Substitutions in a minibinder against human APOBEC-2

The target was the CMP/dCMP-type deaminase domain of human APOBEC-2. The site lay mainly on its β-strands, where aromatic and aliphatic side chains were accompanied by a few charged ones.

Target sequence: GRNKTFLCYVVEAQGKGGQVQASRGYLEDEHAAAHAEEAFFNTILPAFDPALRYNVTWYVSSSPCAACADRIIKTLSKTKNLRLLILVGRLFMWEEPEIQAALKKL

Starting sequence of the 92-residue binder: GLSVAEVRRRIAEALSRFGEVKEVDIVEQRGNYPLLYDVEHPRYRLRGAFFLDARSRRVEEVAFGLDSDDPEVKERVRRLEEEIERILRQIQ

This is the structural model for those sequences.
């Protein structure tokens, strides 16, 4: 199984006037419920305003599992106003276009 | 010990030796202190997150990104990581 994961995030929202607002926080895996990645999509993403553009950075201590990787791909494909950058542990840095290519090989 | 603001300032100063500090933030959340940082440099980008558990006083590096192959930069950053950990532990 996956070790306990911390997910730290920065959400930057950009409005029509070029204003940028940022919010920050962290999430942990729920043991029997949801991994931190899914929790982000379930609890934070729904509040996004479709008129704004969002740059989100995740700092995660473990690689996403296959199910979370699938959810990430599906979410990005249907959320056109979201760009997501994922940094995982000490092994590598993921960027939005490269993460989509890597996750499709799962 | 030091206030969160003073610790943030000292970490920002240490990070500034590596480029333009785009992000350095520490918040107390549910008994823990995530630190997020992002530094731009013409030849690399340095980003990461640390996590201080205030009860145990242990520091964990959650994520780390450095896109440099230069061994000297990697060594300087490793020493920086140790410095950040020491400073972060000083939060009251």
């Amino acid at each position: 199984g996956r070790n306990k994961t911390f997910l730290c995030y920065v959400v930057e929202a950009q409005g029509k006037g070029g204003q940028v607002q940022a919010s920050r926080g962290y999430l942990e895996d729920e043991h029997a419920a949801a991994h931190a990645e899914e929790a982000f999509f379930n609890t934070i993403l729904p509040a996004f305003d479709p008129a704004l553009r969002y740059n989100v950075t995740w700092y995660v201590s473990s690689s996403p599992c296959a199910a979370c990787a699938d959810r990430i791909i599906k979410t990005l494909s249907k959320t056109k106003n979201l760009r997501l950058l994922i940094l995982v542990g000490r092994l590598f840095m993921w960027e939005e276009p490269e993460i989509q290519a890597a996750l499709k090989k799962l | 010990g030091l206030s969160v603001a003073e610790v943030r300032r000292r970490i920002a100063e240490a990070l500034s030796r590596f480029g333009e500090v785009k992000e350095v933030d520490i918040v107390e959340q549910r008994g823990n202190y995530p630190l997020l940082y992002d530094v731009e440099h013409p030849r690399y980008r340095l980003r990461g997150a640390f996590f201080l558990d205030a009860r145990s006083r242990r520091v964990e590096e959650v994520a780390f990104g450095l896109d440099s192959d230069d061994p000297e930069v990697k060594e300087r950053v490793r020493r920086l990581e140790e410095e950040i950990e020491r400073i972060l532990r000083q939060i009251q």

The binder set its own strands against target residues including Phe6, Arg24, Tyr26, Tyr59 and Leu87, and met a target loop at Gly89 and Arg90. All structures and outcomes here were predicted by computation, and none was measured. Each trial was made on, and compared with, the best design up to that point, called the working design.

Trial 1. E60D and A63V were made together in the binder's fourth strand, where Glu60 had grazed target Phe6 and Ala63 had rested against target Tyr59 and Leu87. After these substitutions, the binder was predicted to lose affinity. The variant could not be placed on the target with confidence, so no contacts explained the loss, and neither substitution could be blamed alone. Both were dropped.

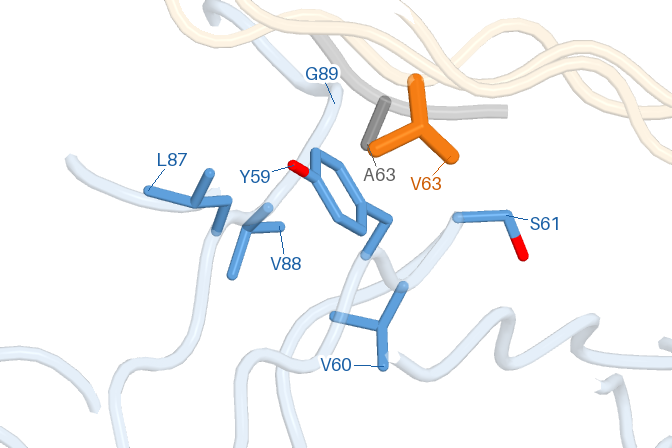
A63V, with the old side chain in gray, the new one in orange and target residues, including Tyr59, Leu87 and Gly89, in blue. These views use one predicted model apiece and draw its polar contacts as dashes; the description keeps to bonds found in a majority of the models.

Trial 2. E81Y replaced a glutamate in the binder's second helix that had formed a salt bridge with target Arg90. In the modelled complex, the change was about neutral for affinity. Tyr81 found no lasting contact with the target, which suggested that the salt bridge had contributed little. Glu81 was retained.

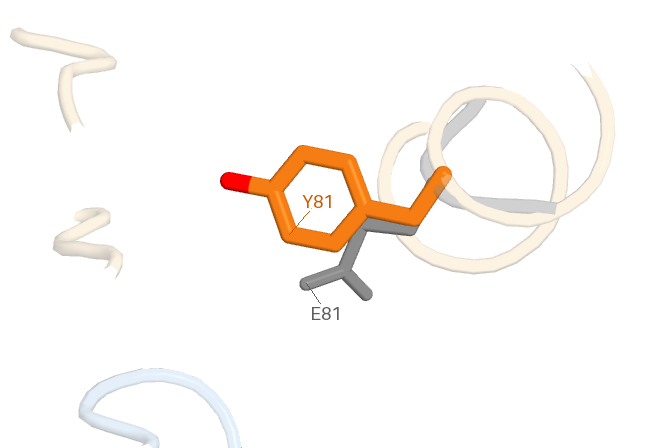
E81Y, with the old binder laid onto the new pose and no target residue near enough to be drawn.

Trial 3. Q29E altered a binder loop residue that had lain against target Tyr26 and made a backbone hydrogen bond to it. The variant's predicted binding paralleled that of the working design. Glu29 preserved both interactions, presumably because neither needed the side-chain amide. The substitution was not carried forward.

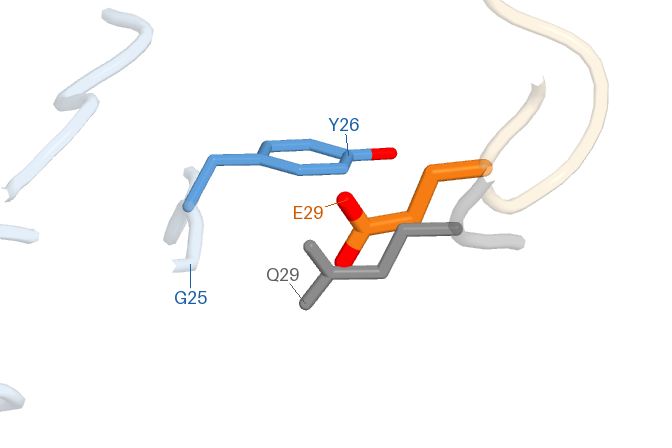
Q29E beside target Gly25 and Tyr26.

Trial 4. V27F and Y37F were combined. Binder Val27, in a loop, had made no consistent target contact, and Tyr37, in the second strand, had only brushed target Tyr59. The computed interface was likely better than that of the working design. Phe27 now lay against target Arg24 and Gly25, while Phe37 remained marginal. A ring reaching surface that valine could not was a plausible cause, although neither substitution was tested alone. Both entered the working design.

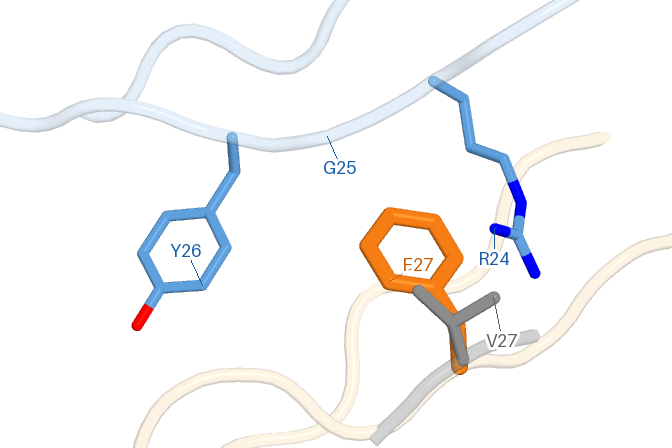
V27F with target Arg24, Gly25 and Tyr26.

Trial 5. F64V changed a fourth-strand residue whose main chain had hydrogen-bonded to that of target Gly89. Predicted binding was improved. Val64 made the same bond, so its contacts did not explain the gain. One possibility was that β-branched valine, which favors an extended backbone, steadied the strand. F64V was carried forward.

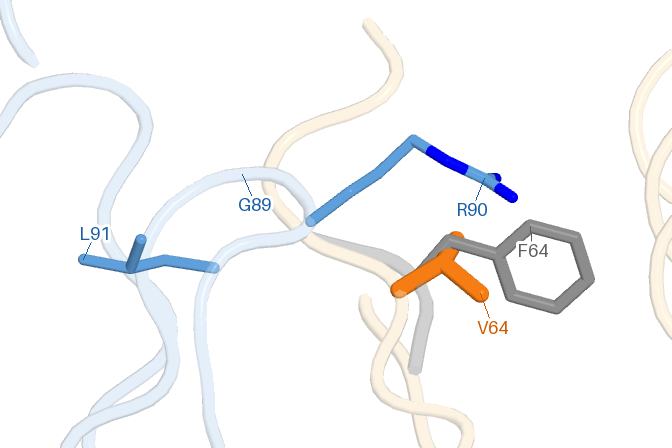
F64V with target Gly89, Arg90 and Leu91.

Trial 6. P34M replaced a second-strand proline that had touched target Tyr26. This form of the binder was expected to grip the target about as tightly as before. Met34 reached target Cys8 as well as Tyr26, but binder Ala49 lost its contact with Cys8, so packing may simply have been redistributed. Pro34 stayed.

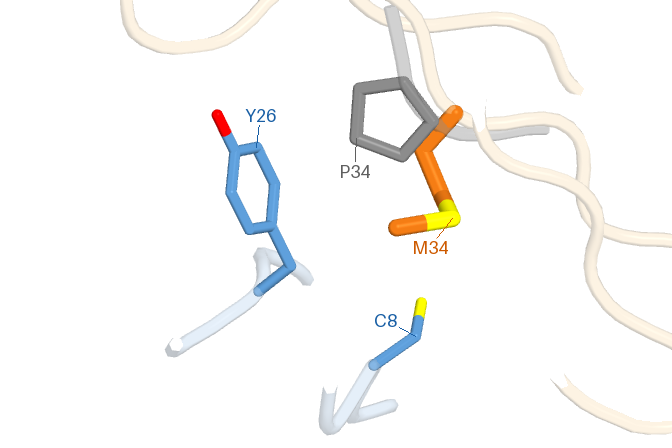
P34M with target Cys8 and Tyr26.

Trial 7. F51K put lysine in the third strand, where Phe51 had packed against target Phe6 and Tyr26. After the substitution, predicted affinity was on a par with that of the working design. Lys51 contacted both rings, probably through its methylene groups, suggesting that an aromatic side chain was not essential here. The lysine was not adopted.

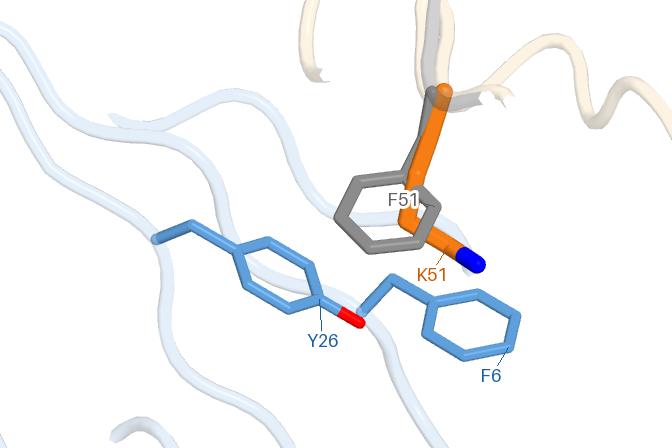
F51K with target Phe6 and Tyr26.

Trial 8. D25T removed a first-strand carboxylate that had paired with target Arg24. For the modelled complex, this was essentially an affinity-neutral change. Thr25 leaned against Arg24, and binder Glu23 took up a salt bridge with it, which may have offset the lost one. The working design kept Asp25.

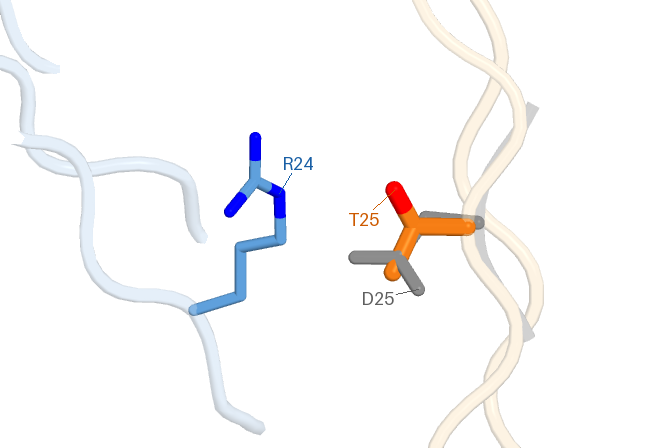
D25T beside target Arg24.

Trial 9. F51R again replaced the binder phenylalanine that lay against target Phe6 and Tyr26. In predicted binding, the variant slightly outperformed the working design. Arg51 kept both contacts and added a hydrogen bond to Tyr26, which neither phenylalanine nor lysine had made. That bond may have supplied the small gain, though binder Phe27 also reached Tyr26 and binder Arg30 paired with target Glu30. F51R joined the working design.

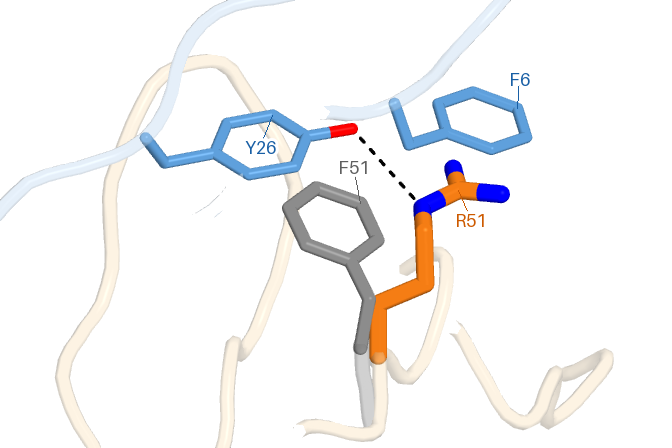
F51R with target Phe6 and Tyr26.

Trial 10. R51Y exchanged that arginine, with its packing on target Phe6 and Tyr26 and its hydrogen bond to the latter, for tyrosine. The computed interface was likely worse than that of the working design. Tyr51 touched only Phe6. Phenylalanine, lysine and arginine had all engaged both target rings, so losing Tyr26 seemed the probable cost. Arg51 was retained.

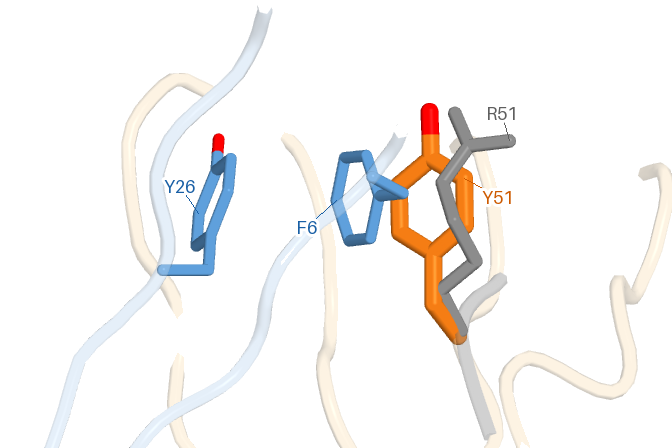
R51Y with target Phe6 and Tyr26.

Trial 11. D25E lengthened the binder side chain that had formed a salt bridge with target Arg24. Predicted binding was essentially unchanged. Glu25 packed against Arg24 while the salt bridge passed to binder Glu23, as it had with threonine. The target arginine apparently accepted a partner from either position. Asp25 stayed.

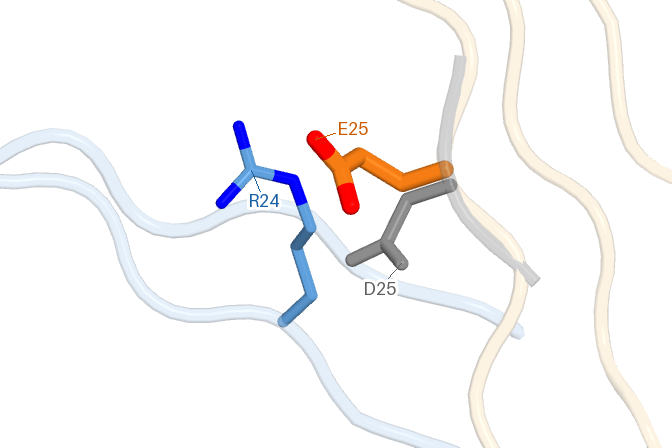
D25E beside target Arg24.

Trial 12. A63F placed a ring where binder Ala63 had sat among target Tyr59, Leu87, Val88 and Gly89. This form was predicted to hold the target far less tightly. Phe63 touched the same residues, but binder Leu36 parted from target Val10, and binder Ala49 from target Cys8. The ring probably wedged the neighboring strands away from the target. It was rejected.

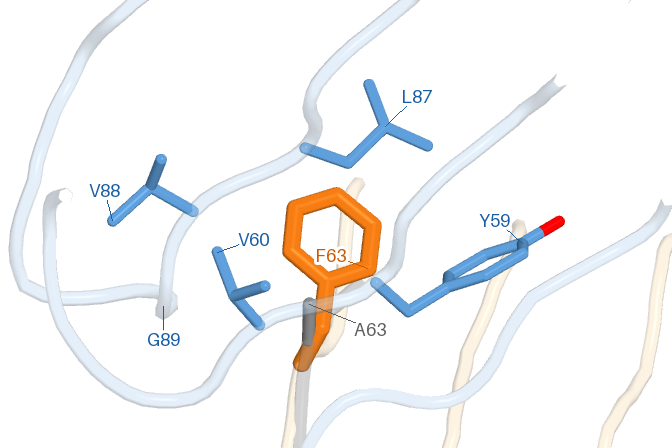
A63F with target Tyr59, Val60, Leu87, Val88 and Gly89.

Trial 13. A63M replaced the same closely surrounded alanine with a long, flexible side chain. After this substitution, the binder showed a computed loss in affinity. Met63 added target Val60 to the alanine's contacts, yet binder Leu36 again lost target Val10. Crowding was the likely reason, with methionine perhaps adapting better than a rigid ring. Ala63 was retained.

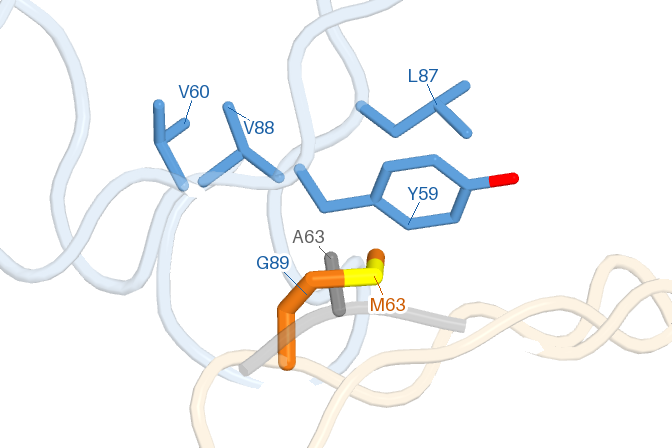
A63M with target Tyr59, Val60, Leu87, Val88 and Gly89.

Trial 14. D67R reversed the charge of a binder loop residue that had no stable partner on the target. In the modelled complex, the change was roughly neutral for affinity. Arg67 also went without a partner, which probably explained the tolerance. New contacts nearby, including binder Leu66 against target Phe92, brought no evident net benefit, and the substitution was set aside.

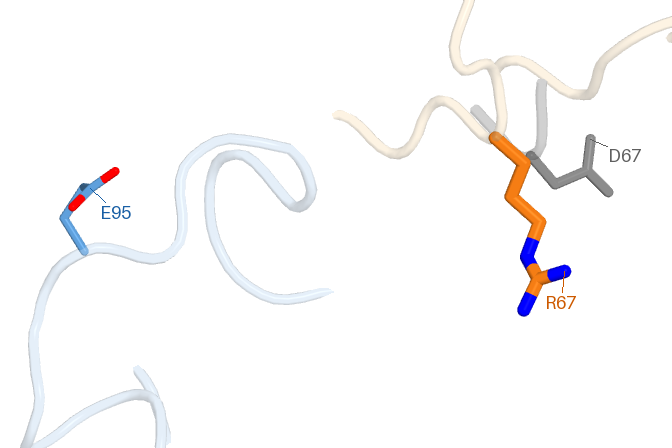
D67R with target Glu95.

Trial 15. V64R replaced the binder valine whose backbone had bonded to target Gly89. The variant's predicted binding fell short of the working design's. Arg64 lost that hydrogen bond and made no persistent contact in its place. Since both phenylalanine and valine had kept the bond, a positive charge near target Arg90 may have disturbed the pairing. Val64 stayed.

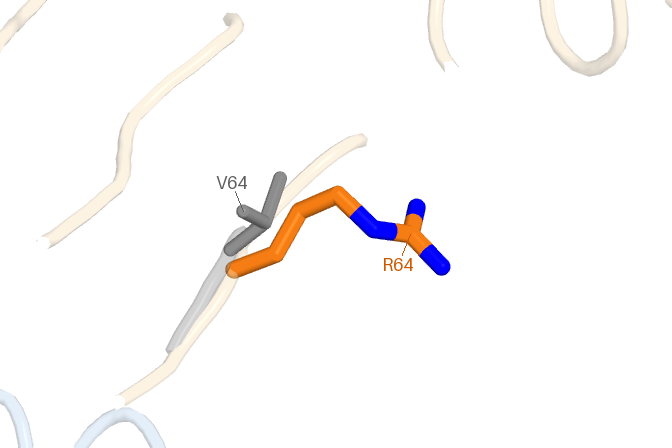
V64R, with no target residue near enough to be drawn.

Trial 16. N32D introduced a negative charge in the second strand, where Asn32 had rested on target Tyr26. The computed interface was likely poorer than that of the working design. Asp32 kept the packing and hydrogen-bonded to Tyr26, but it lay close to target Glu28, and binder Arg30 lost its salt bridge with target Glu30. Repulsion between carboxylates probably outweighed the new bond. Asn32 was retained.

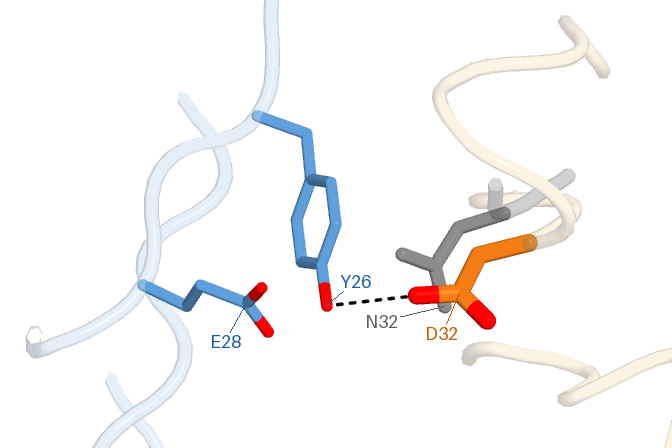
N32D with target Tyr26 and Glu28.

The best design overall was that of trial 9, carrying V27F, Y37F, F51R and F64V. Its predicted binding ranked far above that of the starting design, and its interface was modelled with moderate confidence.

Final sequence: GLSVAEVRRRIAEALSRFGEVKEVDIFEQRGNYPLLFDVEHPRYRLRGAFRLDARSRRVEEVAVGLDSDDPEVKERVRRLEEEIERILRQIQ

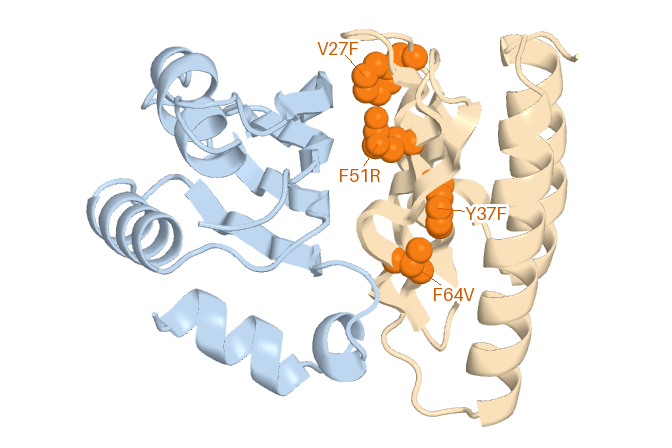
The whole final complex, with the target in pale blue, the binder in pale orange and the side chains that differ from the start as orange spheres.

The predictions favored a binder whose fourth strand fitted closely against the target. That meant a small alanine at binder position 63, against target Tyr59 and Leu87, and valine at binder position 64, with its backbone bonded to target Gly89. At binder position 51 they favored a side chain spanning target Phe6 and Tyr26, with hydrogen-bonding arginine slightly ahead. Phenylalanine at binder position 27, tested only alongside Y37F, covered target Arg24 through Tyr26. Binder Leu36, Ala49 and Val62 supplied further packing around target Tyr59 but were never varied, whereas binder positions 25, 29, 34, 67 and 81 tolerated the substitutions tried. The features to avoid in the binder, by these predictions, were bulk at 63, arginine at 64, tyrosine at 51 and a negative charge at 32, beside target Glu28.